Q: The target is CGI121, a subunit of the EKC/KEOPS complex, from leotiomyceta.

Target sequence: MSTLETIALPHLPQHHLCVGLFKDVKNAAFLRQQLLAGNADFEYAFLDASVVISRMQFLAASFRGINDYASNRMKSHNVHSEIVFSFSPNNNIAESFRRFGISDTTQNVLAIKVLSPEMTAESVSQHLLQNIEGEPVDVSDANFAEVADQARLRKIYKLNVQTKKNAATVSKASEFKELETSILGVMALKGS

Starting minibinder: SLKEILKDILKSSDDPKERVKKVLKIYLESEDDEEGIIIIFLLIFFKNRDNPKDFIDNFIETLD

Backbone model:
Amino acid sequence: MSTLETIALPHLPQHHLCVGLFKDVKNAAFLRQQLLAGNADFEYAFLDASVVISRMQFLAASFRGINDYASNRMKSHNVHSEIVFSFSPNNNIAESFRRFGISDTTQNVLAIKVLSPEMTAESVSQHLLQNIEGEPVDVSDANFAEVADQARLRKIYKLNVQTKKNAATVSKASEFKELETSILGVMALKGS
Amino acid sequence: SLKEILKDILKSSDDPKERVKKVLKIYLESEDDEEGIIIIFLLIFFKNRDNPKDFIDNFIETLD
């Protein structure tokens, strides 16, 4: 029944993630309203999954967000908003939420919770399953690829548009890895 | 070794973009998913050399 995943991060022993990918979400407007209202029960990183290409992308953003939180270097209000901010190629916080956060019409949602010592993955998983009206699916690169908008990703991260010449010389798997790697590099350099 | 290569890149006089570029080339050639995760986490530190050196060295030592 549960397809939510608990992830231990290397060298961040007190900061496990509970992660869920939800398709065909009917209530994004409700989720967004909880965030805007500052409802502490809904402190999650909610990403529009159309701009998430892979597991490695969200793990990188999560690690940076948590590392900046643990090092007292956050630019936003909490570790979850910092994770959303960490997806962005630049340092504009409001733009980061417009590009990577959910909107009222978001159809596919990636939900990330950083577990504190008082939380259990089970309680977080139940809260997400009870409050997101959508189909939970495996947090897998195959499922990300199904819902990601690669053209939008290339525009956001200012990457080259795929050309006919490039397509003829590059396998699909190699092209995915190159796109992912380019995104990771832009995220790491963030505004440089 | 991979550990020594990464430590050398960190200490280099290259600008942050060149350090990140070198690490990304290593990531592209990696076929071990867990090794790849650690290489990508290291990218954050390779942009900025002012992180604590012992922390970064310990992180690199997890690559076996």

A: All structures and outcomes here are computed predictions, with no binding measured.

Q: What does the binder swap L43I do?

A: It is expected to reduce affinity. L43, in binder helix 3, rests against the target's A188, and with isoleucine the binder cannot be placed reliably. Isoleucine is just as hydrophobic but branches nearer the backbone, so shape may matter here. The starting design remains the running best.

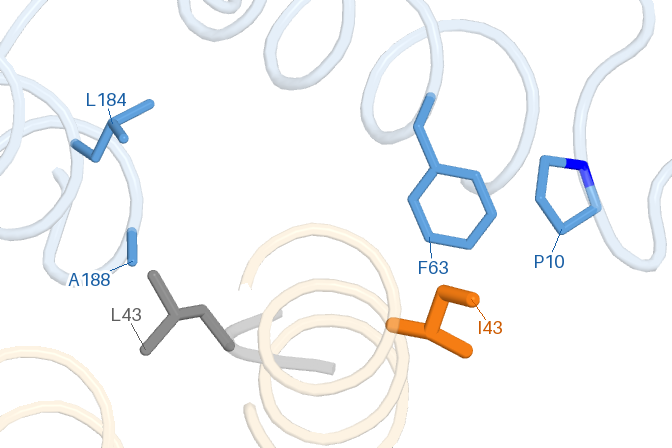
L43I overlaid on the earlier pose, with the old side chain in gray, the new one in orange, and target P10, F63, L184 and A188 in blue. Only one of the repeated predictions is pictured each time, with dashes for its possible hydrogen bonds; the discussion ignores those that don't recur across predictions.

Q: What about F41R with L43E?

A: The pair is predicted to be very harmful. Binder F41, also in helix 3, lies among the target's L9, P10, L59 and F63. Both swaps put charges against nonpolar surface, where shedding water is costly, which may be why no dependable binding mode emerges. Neither is kept.

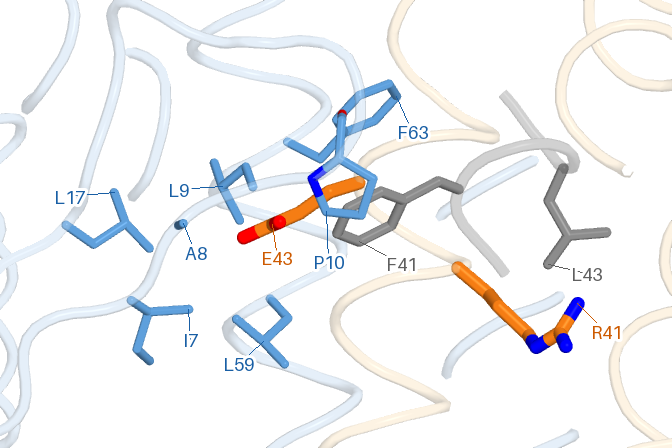
L43E and F41R superposed on the earlier pose, near target L9, P10, L59 and F63.

Q: And L28I with I44E?

A: This step is expected to reduce affinity and is dropped. Binder position 28, in helix 2, trades the target's K177 and T181 for E178. Binder E44 loses isoleucine's contact with target F63 and forms salt bridges with R64 and R73, but sits near the like-charged D68. Repulsion and lost hydrophobic contact may outweigh the bridges, though L28I could share the blame.

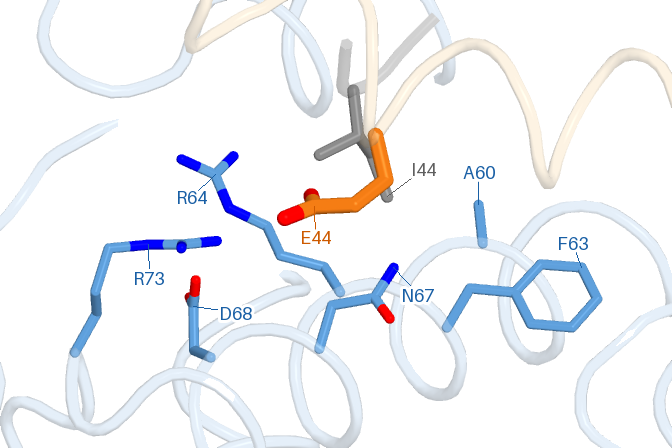
I44E among target F63, R64, D68 and R73.

Q: How do G36I, I40Y and F41L fare?

A: They are predicted to be strongly harmful, so the running best stands. In binder helix 3, G36 only grazes the target's M56, while I40 sits against M56 and L184. The variant has no trustworthy placement. Added bulk at 36 and 40 might crowd the interface, but that cannot be separated from losing the ring at 41.

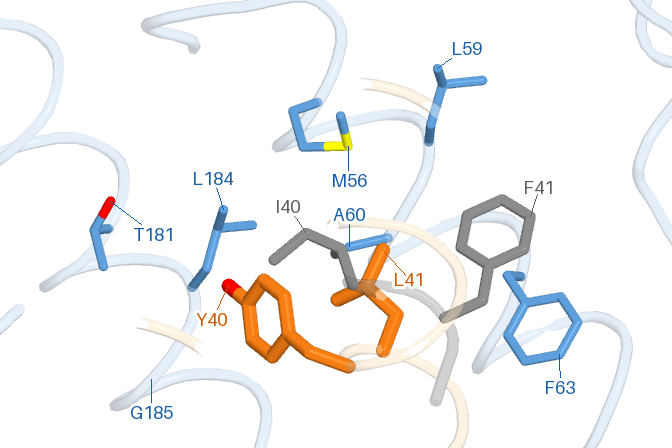
I40Y and F41L laid over the earlier pose, beside target M56, L59, F63 and L184.

Q: What comes of L24F and N51L?

A: Together they are expected to reduce affinity sharply, and both are discarded. Binder L24, in helix 2, meets the target's T181 and G185, and binder loop residue N51 brushes target R73. The new contacts are too uncertain to read, but a phenylalanine may be too large so near the target helix.

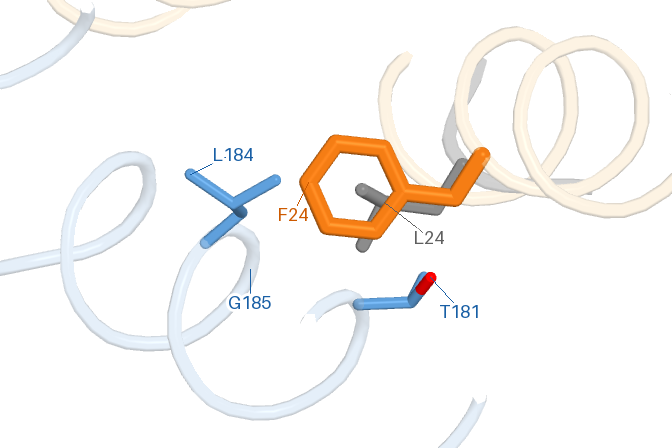
L24F facing target T181, L184 and G185.

Q: Suppose the swaps are K17I, Y27R and T62V.

A: That set is predicted to be harmful and is left behind. Binder K17 originally touches target L189, and binder T62 touches target H11. Y27, in binder helix 2, lies against the target's M56, K177, T181 and L184 and hydrogen-bonds to E180. Arginine may suit that site poorly, but without a reliable complex the cause stays open.

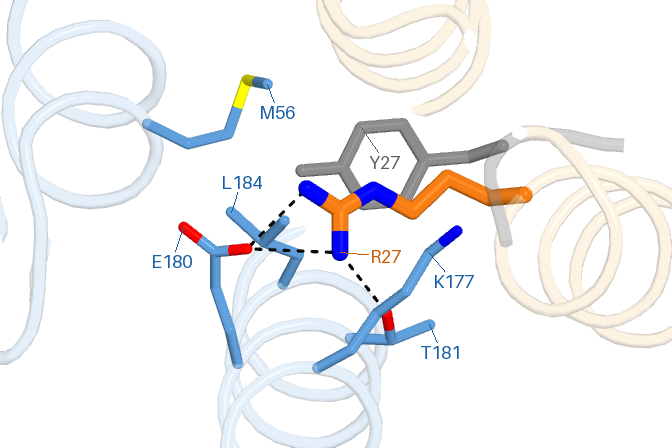
Y27R with target M56, K177, E180, T181 and L184.

Q: What if L24F comes with Y27W and L28K?

A: Affinity is expected to fall steeply, and the starting design stays. These helix 2 positions all originally contact the target's T181, and the variant finds no convincing fit. Larger rings may crowd that surface, tryptophan lacks tyrosine's hydroxyl, and lysine could be repelled by target K177.

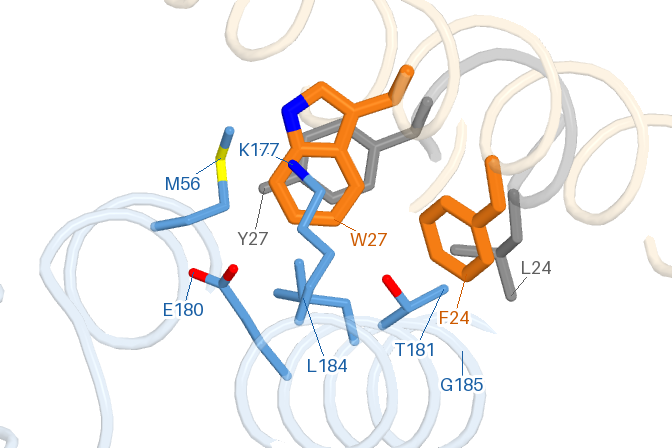
Y27W and L24F near target M56, K177, E180, T181 and G185.

Q: How about L24A, F45L and F55E?

A: This combination is expected to enhance affinity and becomes the running best. In binder helix 4, F55 has no steady partner, whereas E55 hydrogen-bonds to the target's N67 and forms a salt bridge with R73. Binder L45 keeps the contact with target F63, and A24 only skims target T181. The new polar links plausibly offset losses elsewhere, including binder K47's hydrogen bonds to the target backbone, though this step isolates no single swap.

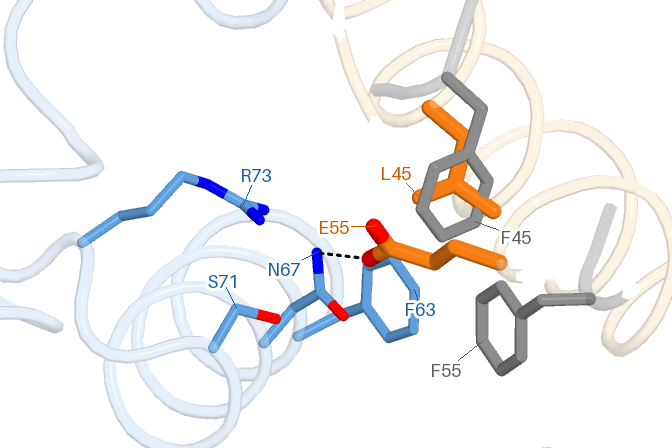
F45L and F55E beside target F63, N67 and R73.

Q: From that design, what does Y27L do?

A: It is predicted to be very harmful and is not adopted. Binder Y27 spreads across the target's M56, K177, T181 and L184 and hydrogen-bonds to E180. With leucine, the binder's position becomes uncertain. Losing the ring and hydroxyl with nothing to compensate is a likely cause.

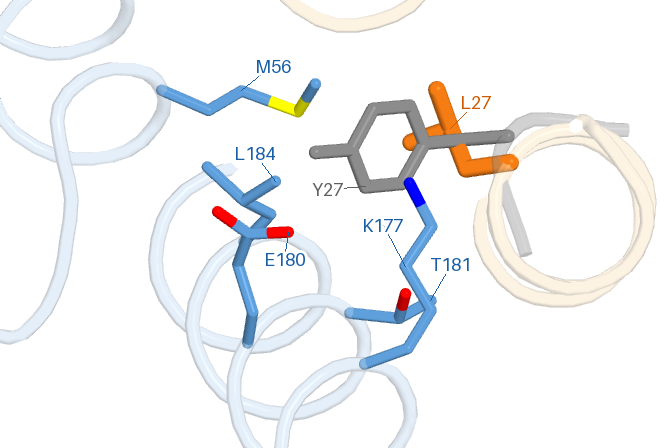
Y27L amid target M56, K177, E180, T181 and L184.

Q: And Y27A together with D33E and F59I?

A: These are predicted to be harmless but bring no gain, so the running best is unchanged. Binder A27 loses tyrosine's contacts, and I59 keeps target H11 but not F63. Binder position 33 goes from grazing target M56 to a salt bridge with R55. The binder also shifts, pairing its K21 with target E178 and bringing its L28 onto target M56 and E180. That rearrangement may make up for the tyrosine.

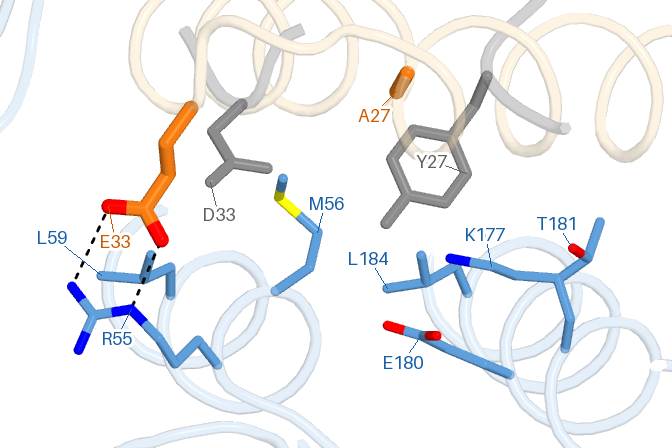
Y27A and D33E with target R55, M56, K177 and E180.

Q: What happens with V20Q, L43I and L45Y?

A: They are expected to reduce affinity greatly, and none is retained. Binder V20, in helix 2, fits against the target's G185 and L189, while binder L43 meets target L184 and A188, and binder L45 meets target F63. The variant cannot be positioned with confidence. L43I is already unfavorable alone in the starting design, and the larger, more polar residues at 20 and 45 may add to the cost.

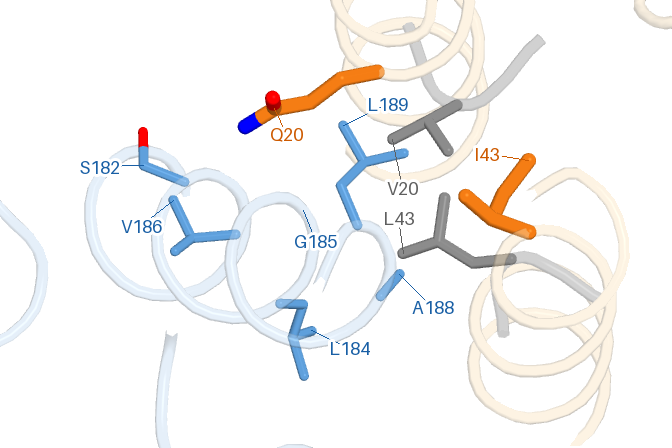
V20Q and L43I near target L184, G185, A188 and L189.

Q: What about V20L alone?

A: This swap is predicted to be strongly harmful, so valine stays. Its fit against the target's G185 and L189 gives way to an unresolved binding mode. Glycine lets a neighboring helix approach closely, so there may be no room for a longer side chain.

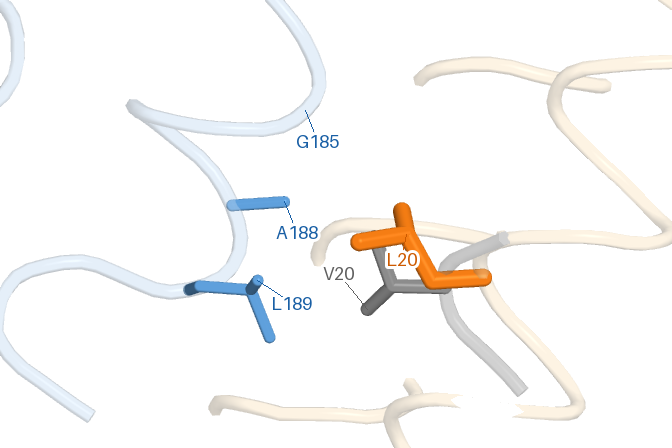
V20L opposite target G185, A188 and L189.

Q: How do S30G and L45H turn out?

A: Reduced affinity is expected, and the pair is set aside. Binder loop residue S30 makes a backbone hydrogen bond to target K177, which glycine hardly reaches. Binder position 45 leaves the target's F63 for A188 and L189, hydrogen-bonding to the A188 backbone. As the binder shifts, its I37 loses target P10 and its I40 loses target A60 and L184, which may cost more than the new contacts return.

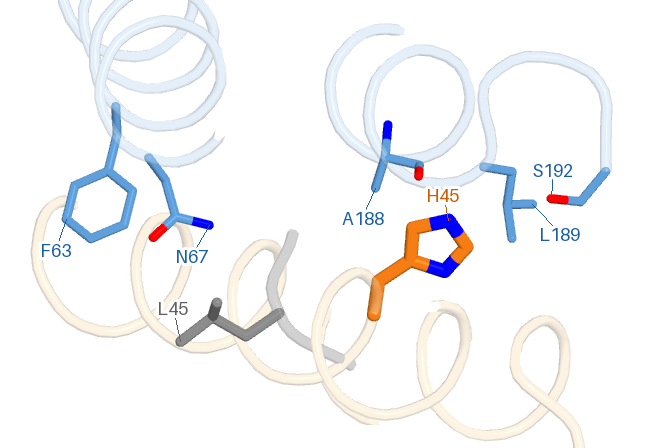
L45H with target F63, A188 and L189.

Q: And V20F, L28Y and F59K?

A: The trio is predicted to be very harmful and goes no further. Binder F20 still meets target G185 and L189, but Y28 loses target T181. Binder K59 gives up phenylalanine's contacts with target H11 and F63 to hydrogen-bond with N67, while binder E55 loses its own bond to that residue. Weaker nonpolar packing may contribute, though the contacts single out no one swap.

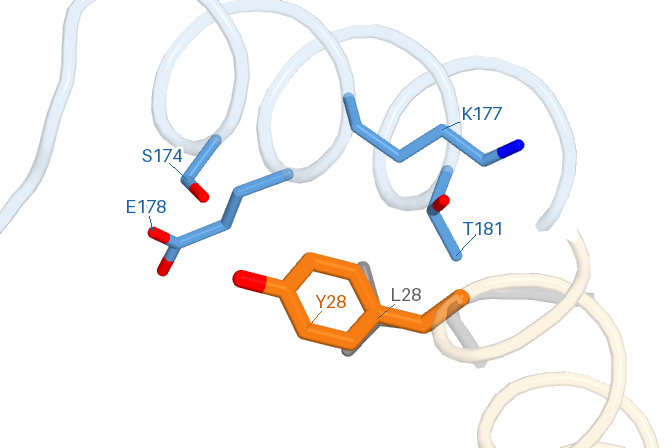
L28Y beside target K177, E178 and T181.

Q: What does E55T do?

A: It is expected to reduce affinity, so glutamate is retained. Short, uncharged threonine loses the hydrogen bond to the target's N67 and the salt bridge with R73, and finds no steady replacement. This supports the idea that E55 contributes to the earlier gain.

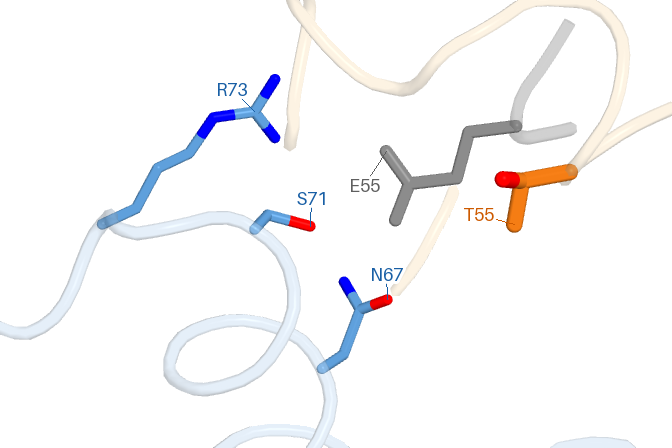
E55T near target N67, S71 and R73.

Q: What about I44M?

A: It is predicted to be helpful and joins the running best. Binder I44 touches the target's A60, F63 and R64, while methionine touches A60, F63 and A188. Binder F41 also regains target L59. The flexible, unbranched side chain seems better able to span the space between these target helices.

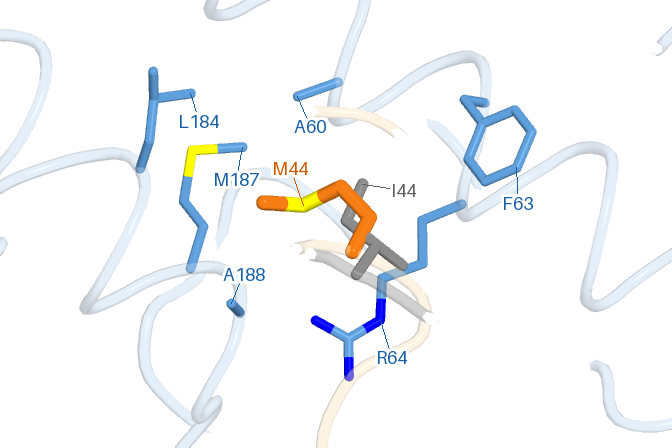
I44M among target A60, F63, R64, M187 and A188.

Q: How do V20T, I40V and L45V compare?

A: They are expected to leave affinity about the same and are not carried forward. Binder T20, close to valine in shape, keeps target G185 and L189. Binder V40 keeps target M56 and L184 and adds A60, and V45 still meets target F63. Compact side chains appear tolerable at these positions, at least in combination.

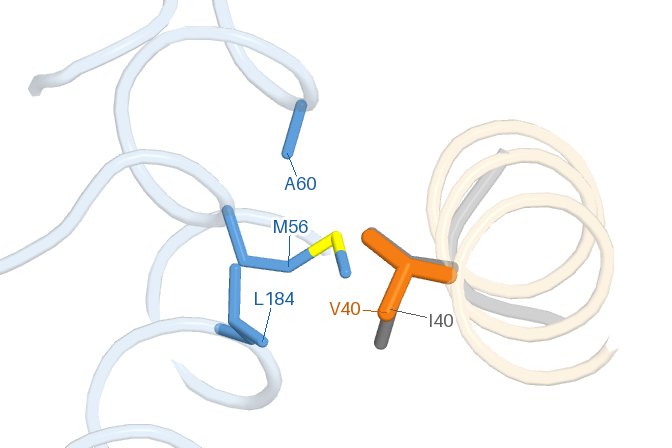
I40V with target M56, A60 and L184.

Q: And F41Q with T62E?

A: The pair is expected to enhance affinity and enters the running best. Binder Q41 gives up the target's L9 and L59 but stays against P10 and F63, adding a hydrogen bond to the P10 backbone. In binder helix 4, E62 loses threonine's hydrogen bond to target H11. Elsewhere, binder N48 gains a hydrogen bond to target D68, and K47 settles against target L189 and S192. Glutamine may suit a site with an available backbone partner, but neither swap is tested alone.

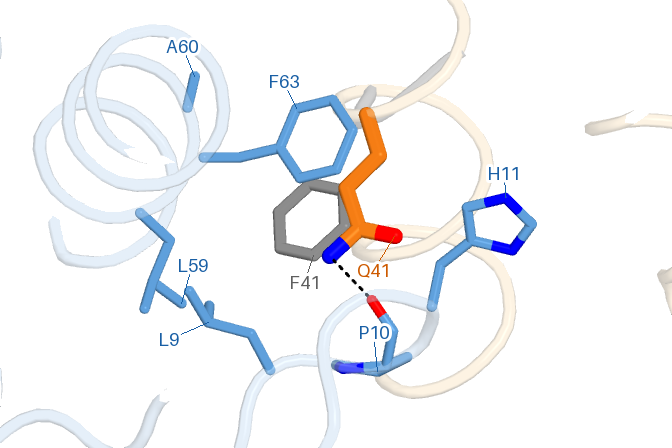
F41Q beside target L9, P10, H11, L59 and F63.

Q: Which design is best overall?

A: The one carrying L24A, F41Q, I44M, F45L, F55E and T62E. Together these swaps are expected to enhance affinity greatly over the start, and the interface is modelled with confidence.

Final sequence: SLKEILKDILKSSDDPKERVKKVAKIYLESEDDEEGIIIIQLLMLFKNRDNPKDEIDNFIEELD

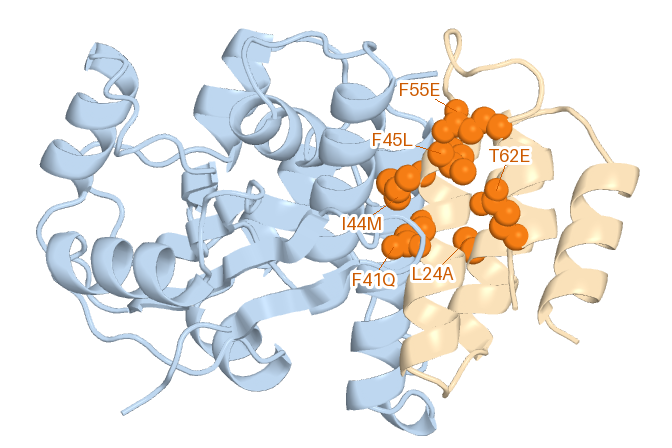
The whole final complex, with the target in pale blue, the binder in pale orange and side chains that differ from the start as orange spheres.

Q: What does this target want from a binder?

A: The predictions favor a hydrophobic center on binder helix 3, where I37, I40, L43, M44 and L45 cover the target's M56, A60, F63, L184 and A188. Methionine is preferred at 44, and leucine over isoleucine at 43. On helix 2, they favor a valine-sized residue at 20, facing target G185 and L189, and tyrosine at 27, reaching target E180.

Around that center they favor matched polar partners: binder E55 for target N67 and R73, binder N48 for target D68 and R73, and, in company with E62, binder Q41 for the target's P10 backbone. They argue against lengthening position 20 or removing Y27 without compensation. Less certainly, since the evidence comes from combined swaps, they disfavor large rings at 24 and 40 and charges at 41, 43, 44 or 59, even when a new salt bridge forms.